# Fitting a nanobody to integration host factor

The surface this nanobody covers on integration host factor from Collinsella is made of helices and neighbouring loops. It is rich in arginine and lysine, with an alanine, a proline and a tryptophan among them.

The target sequence is: MSDSANKLPALTDEQRRANLEKATAVRKERKALLDLVRQGSVTFEQASADPKYWRIPVVRLLIAVPGVGKTKATQLMAQAGIAPNRRVKGLGRRQRDYIIAHLPGFKD

The starting nanobody is: QVQLQESGGGLVQAGGSLRLSCAASGTTLSDYIVGWYRQAPGKERELVASIKPDGFTGYADSVKGRFTISRDNAKNTVYLQMNSLKPEDTAVYYCAVDDPYDDDDDDDYLYWGQGTQVTVSS

All the structures and outcomes here are inferred by computation, and none has been measured. Residues are numbered sequentially along each chain. Every design is made from, and compared with, the best so far, called the working design. At first this is the starting nanobody, which cannot be placed reliably on the target.

## CDR3 and CDR2

What happens if we change the binder's Asp102 to Asn and Asp108 to Pro? The predicted effect is positive, and we keep both. A pose emerges in which Asn102 grazes target Lys89, while Pro108 brushes target Asn19 and Arg55. Less repulsion within the acidic CDR3, or a stiffer backbone, may help, but neither change can be credited alone.

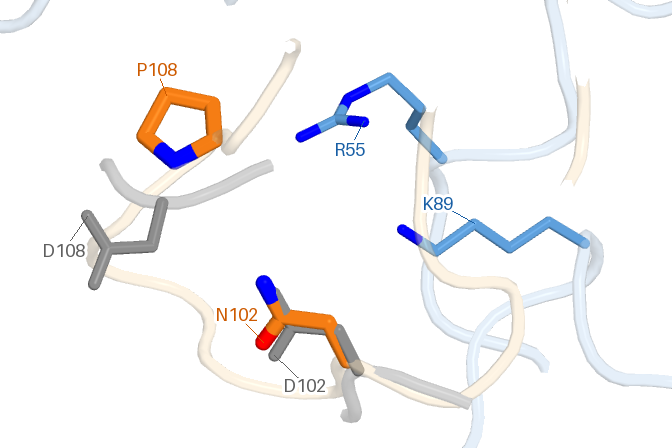
Asp102 to Asn and Asp108 to Pro near target Arg55 and Lys89, with the old binder overlaid on the new pose, old side chains gray, new ones orange and target residues blue. Dashes in these pictures mark polar contacts in a single prediction; a bond that most other predictions lack is treated as absent in the text.

What about Thr57 to Ala in CDR2? It scores far above the working design and replaces it. The residue trades a faint contact with target Ala49 for one with Trp54, which explains little. Elsewhere, binder Leu110 now rests on target Arg55 and binder Tyr111 on target Leu11, so the smaller side chain may let the nanobody settle differently.

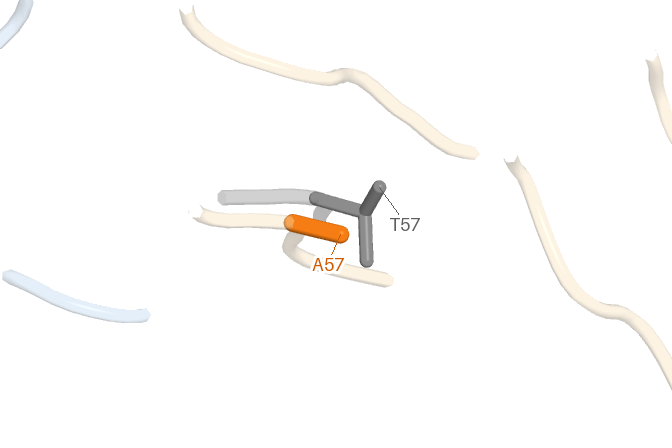
Thr57 to Ala, with no target residue close enough to draw.

How does Tyr109 to Phe fare in CDR3? It is predicted to be neutral, so Tyr stays. The residue loses its packing on target Leu11, Arg16 and Asn19 and its hydrogen bond to Arg16, and binder Leu110 comes off target Arg55. New bonds may compensate: binder Asp103 makes a backbone hydrogen bond to target Arg87, and binder Asp105 a salt bridge with target Arg30.

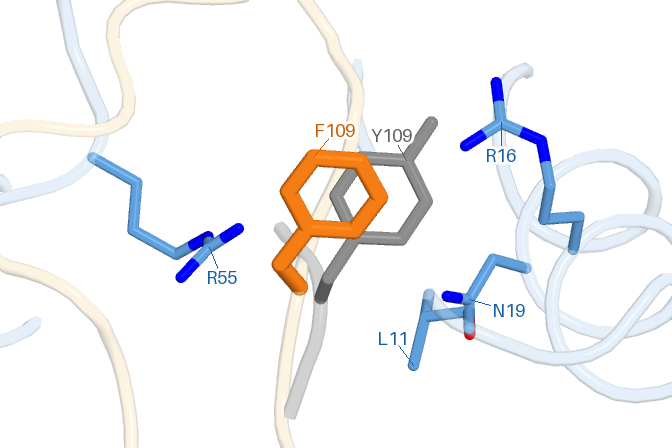
Tyr109 to Phe with target Leu11, Arg16, Asn19 and Arg55.

Suppose we combine Phe56 to Gly with Asp98 to Glu? The pair comes out far behind in the prediction. Glu98 preserves the salt bridges to target Arg55 and Lys89. But Phe56 lies against target Ala49, Trp54, Arg93 and Arg96, whereas glycine hardly reaches Trp54. Binder Lys52 also loses its hydrogen bond to the backbone of target Val88. The missing ring is the likelier cause, though it is not isolated here.

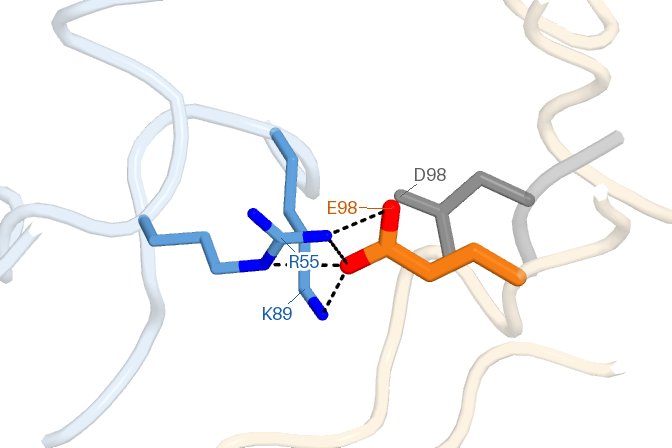
Asp98 to Glu with target Arg55 and Lys89.

What does Pro100 to Ala do? Its predicted effect is negative. Proline only skims target Arg86, Lys89 and Gly90, and alanine only Lys89. Yet binder Asp103 loses its packing on target Asn85 and Arg86 and its salt bridge to Arg86. Proline's restricted backbone may hold its neighbours in position.

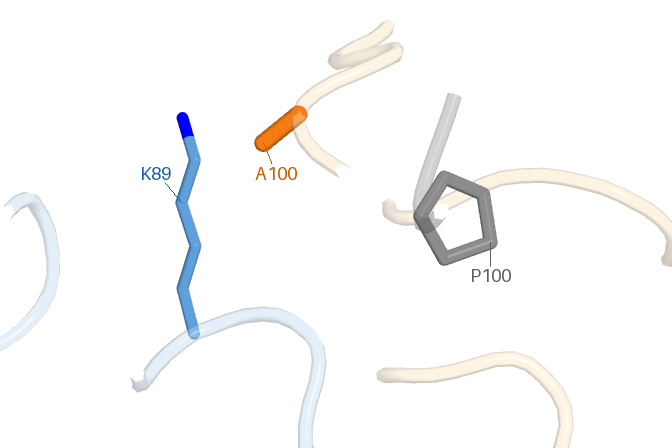
Pro100 to Ala near target Lys89, with the old binder overlaid on the new pose.

## The aromatic side chains

In CDR1, what follows from Tyr32 to Asp? It is predicted to be strongly deleterious, and no dependable pose remains. Tyrosine packs against target Asn6 and Leu8 and hydrogen-bonds to their backbone. A short, charged aspartate presumably cannot supply the same reach or surface.

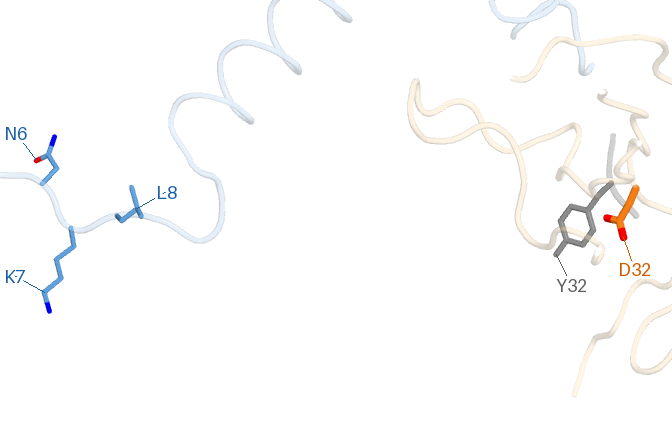
Tyr32 to Asp with target Asn6, Lys7 and Leu8.

And Tyr109 to Phe together with Tyr111 to Val? This scores about level with the working design, which stands. Neither new residue keeps a stable contact, so Tyr111's packing on target Leu8, Pro9 and Leu11 disappears, as does its hydrogen bond to the Pro9 backbone. The binder's bonds to target Arg87 and Arg30 appear again and may offset the losses.

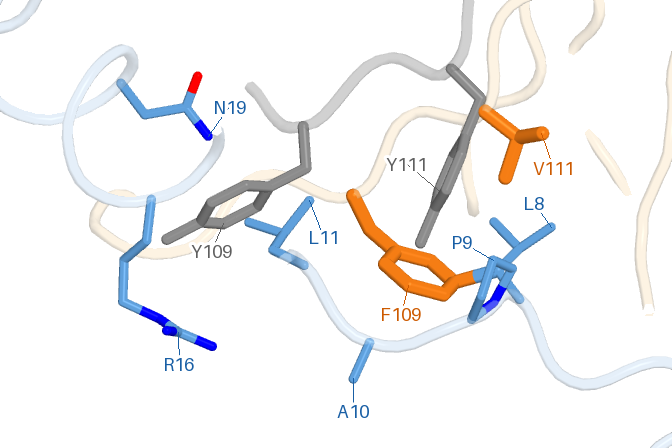
Tyr109 to Phe and Tyr111 to Val with target Leu8, Pro9, Leu11, Arg16 and Asn19.

What if we add a hydroxyl, changing Phe56 to Tyr? The design scores far below the working design. The ring still meets target Ala49 and Trp54 but no longer packs against Arg93 and Arg96. Glycine lacks those contacts too, which suggests that this site suits a plain ring that can also lie against the arginines.

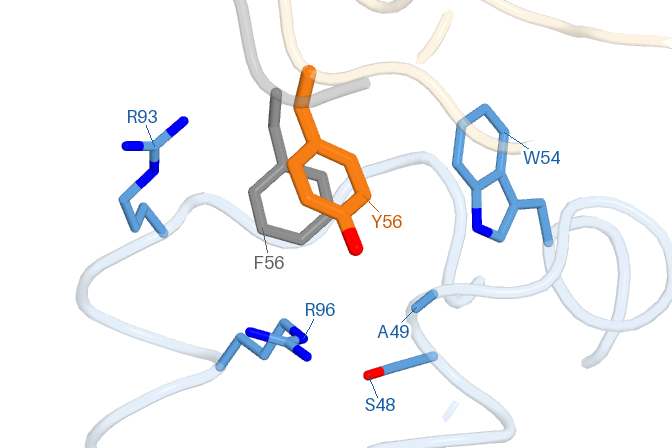
Phe56 to Tyr with target Ala49, Trp54, Arg93 and Arg96.

## Around the target's tryptophan

Where do Asp31 to Gly and Ile33 to Val take us? They come out ahead in the prediction and are carried forward. Position 31 gives up a hydrogen bond to target Asn6, while position 33 moves its packing from target Lys89 to Trp54. Valine against an indole ring is a plausible nonpolar match, although glycine's flexibility could also contribute.

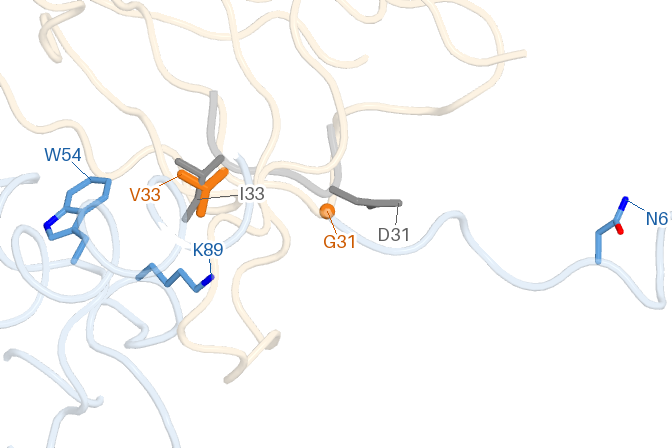
Asp31 to Gly and Ile33 to Val with target Asn6, Trp54 and Lys89.

How about Ser50 to Val in CDR2? The predicted effect is strongly negative. Serine sits against target Trp54, and valine adds contact with target Pro51, but binder Val33 loses its place on the tryptophan. The branched side chain may crowd a closely fitted spot.

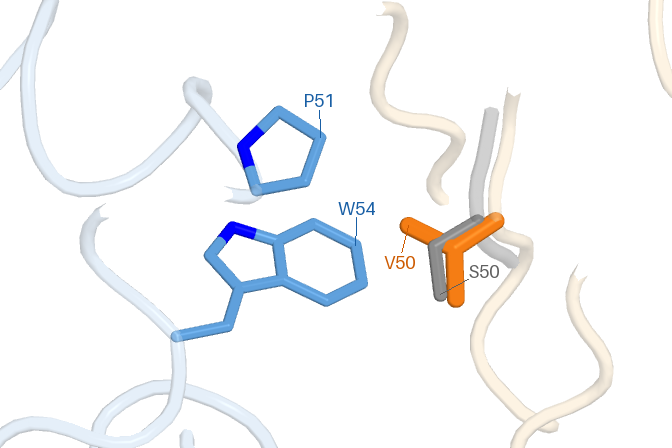
Ser50 to Val with target Pro51 and Trp54.

## CDR3 along the basic loops

What comes of lengthening Asp103 to Glu? The change is predicted to be neutral and is not kept. Both acids rest on target Asn85. Glutamate adds a hydrogen bond from its backbone to target Arg87, with no evident benefit.

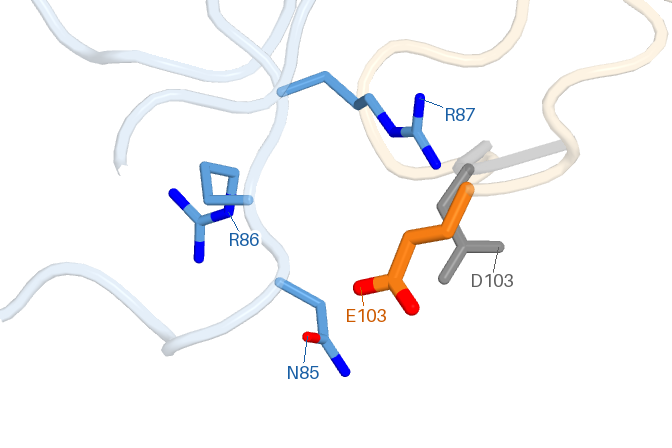
Asp103 to Glu with target Asn85, Arg86 and Arg87.

What of Tyr101 to Gly? It comes out behind in the prediction. Tyrosine covers target Arg86 and Gly90, while glycine makes no lasting contact and may loosen the loop. A new hydrogen bond from binder Thr27 to the backbone of target Asn6 apparently cannot make up the difference.

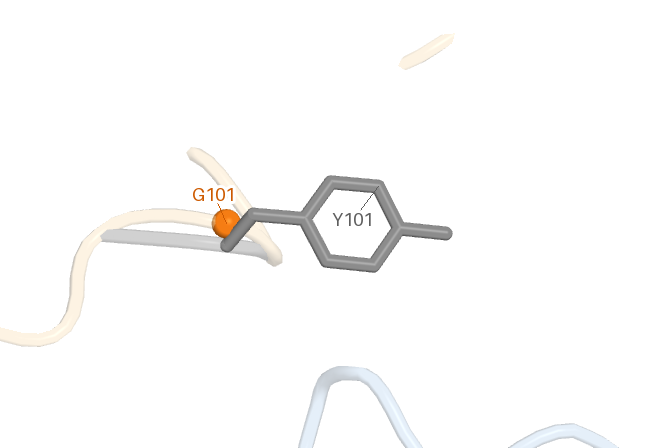
Tyr101 to Gly, with the old binder overlaid on the new pose and no target residue near enough to show.

How does the design respond to Tyr109 to Asp? The change is predicted to be beneficial and joins the working design. By now Tyr109 only brushes target Arg55, as does aspartate. Binder Asn102 gains a hydrogen bond to target Lys89, while binder Asp105 loses a salt bridge to target Arg87. Extra negative charge may suit this basic surface, but the contacts give no clear explanation.

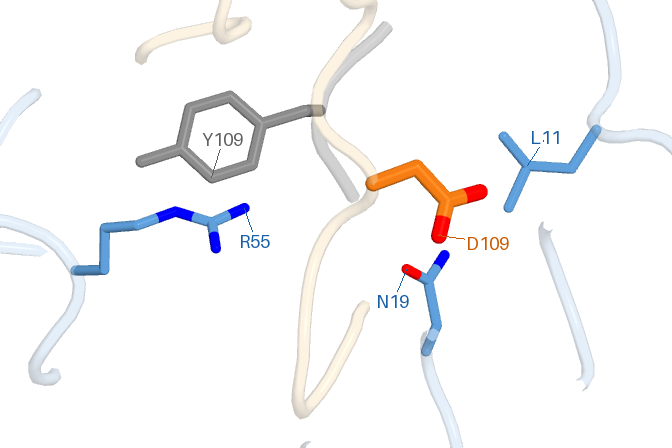
Tyr109 to Asp near target Leu11, Asn19 and Arg55, with the old binder overlaid on the new pose.

## Across the binding loops

Back in CDR1, what does Gly31 to Ile bring? It comes out about even in the prediction, so Gly stays. Neither residue engages the target steadily. Binder Leu47 gains packing on target Lys52, and binder Ser50 on target Pro51, without apparent advantage.

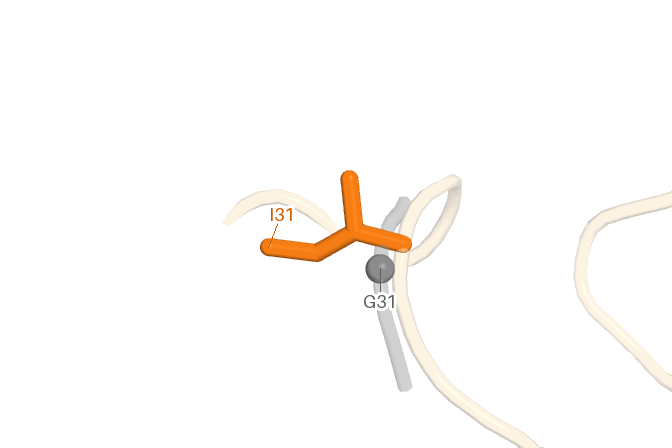
Gly31 to Ile, with no target residue within drawing range.

What if Pro100 to Glu accompanies Tyr111 to Thr? The predicted effect is negative and large. Glu100 only grazes target Lys89, and position 111 has no stable contact before or after. The pose shifts, and despite some new contacts, binder Asp98 loses its packing on target Lys89, binder Asp99 its backbone hydrogen bond to that lysine, and binder Tyr101 its packing on target Arg86. This fits a loop-shaping role for proline, though either change could contribute.

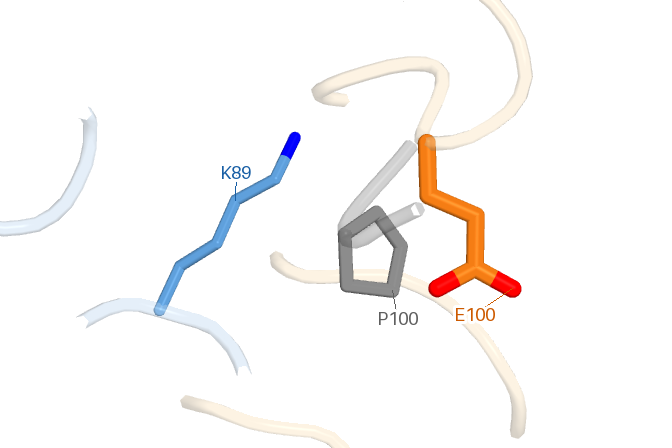
Pro100 to Glu near target Lys89, with the old binder overlaid on the new pose.

Where does Thr27 to Ile land? It scores about the same as the working design and is set aside. Threonine has no persistent contact, whereas isoleucine leans on target Leu8. This nonpolar contact near the target's N-terminus seems to add little.

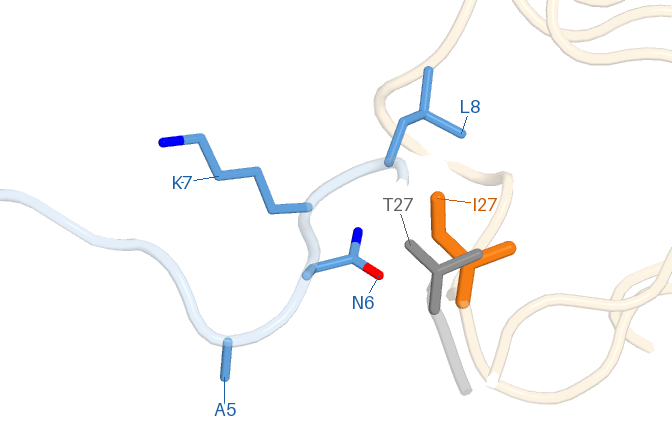
Thr27 to Ile with target Ala5, Asn6, Lys7 and Leu8.

And what happens with Ser50 to Thr? It scores below the working design. Like valine, threonine keeps the contact with target Trp54 and adds Pro51. Since it retains a hydroxyl and still falls behind, added bulk is the likely problem in both cases.

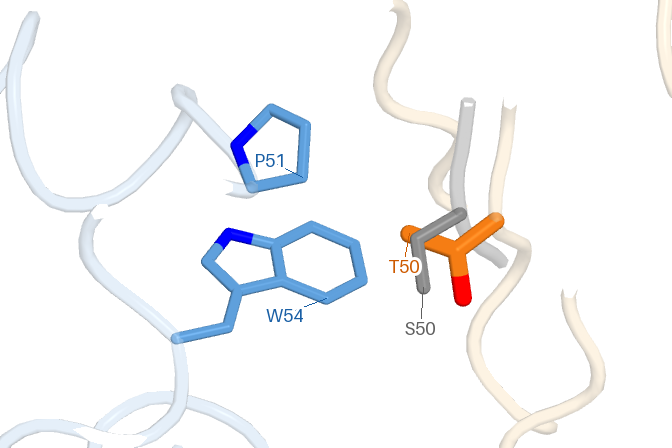
Ser50 to Thr with target Pro51 and Trp54.

## The whole interface

The best design carries Asp31 to Gly, Ile33 to Val, Thr57 to Ala, Asp102 to Asn, Asp108 to Pro and Tyr109 to Asp. It scores far above the start, and its interface is confidently predicted.

Its sequence is: QVQLQESGGGLVQAGGSLRLSCAASGTTLSGYVVGWYRQAPGKERELVASIKPDGFAGYADSVKGRFTISRDNAKNTVYLQMNSLKPEDTAVYYCAVDDPYNDDDDDPDLYWGQGTQVTVSS

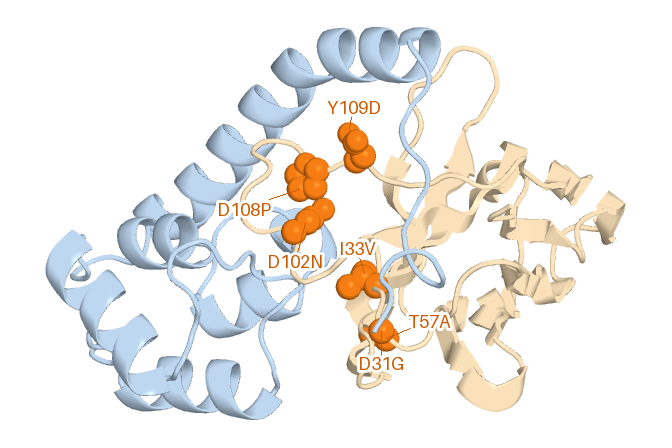
The final complex, with the target pale blue, the binder pale orange and side chains that differ from the start as orange spheres.

So what does this target want? Around its Trp54, the predictions favor a close fit from binder Val33, a small Ser50, Lys52 and an unsubstituted Phe56 ring, with a small Ala57 alongside. Binder Lys52 also hydrogen-bonds to the backbone of target Val88 and Leu91.

On the basic surface, they favor well-placed acids: binder Asp54 against target Arg93, Asp98 against target Arg55 and Lys89, Asp103 against target Arg86, and Asp107 against target Arg30 and Arg55. They also favor Asp109 nearby, but prefer the uncharged pair Asn102 and Pro108 to further acids. Binder Pro100 appears to shape the loop, and Tyr101 supplies a ring against target Arg86 and Gly90.

In the binder, the predictions argue against branching at position 50, replacing Phe56 or Pro100, stripping Tyr101 to glycine, and putting aspartate in place of Tyr32.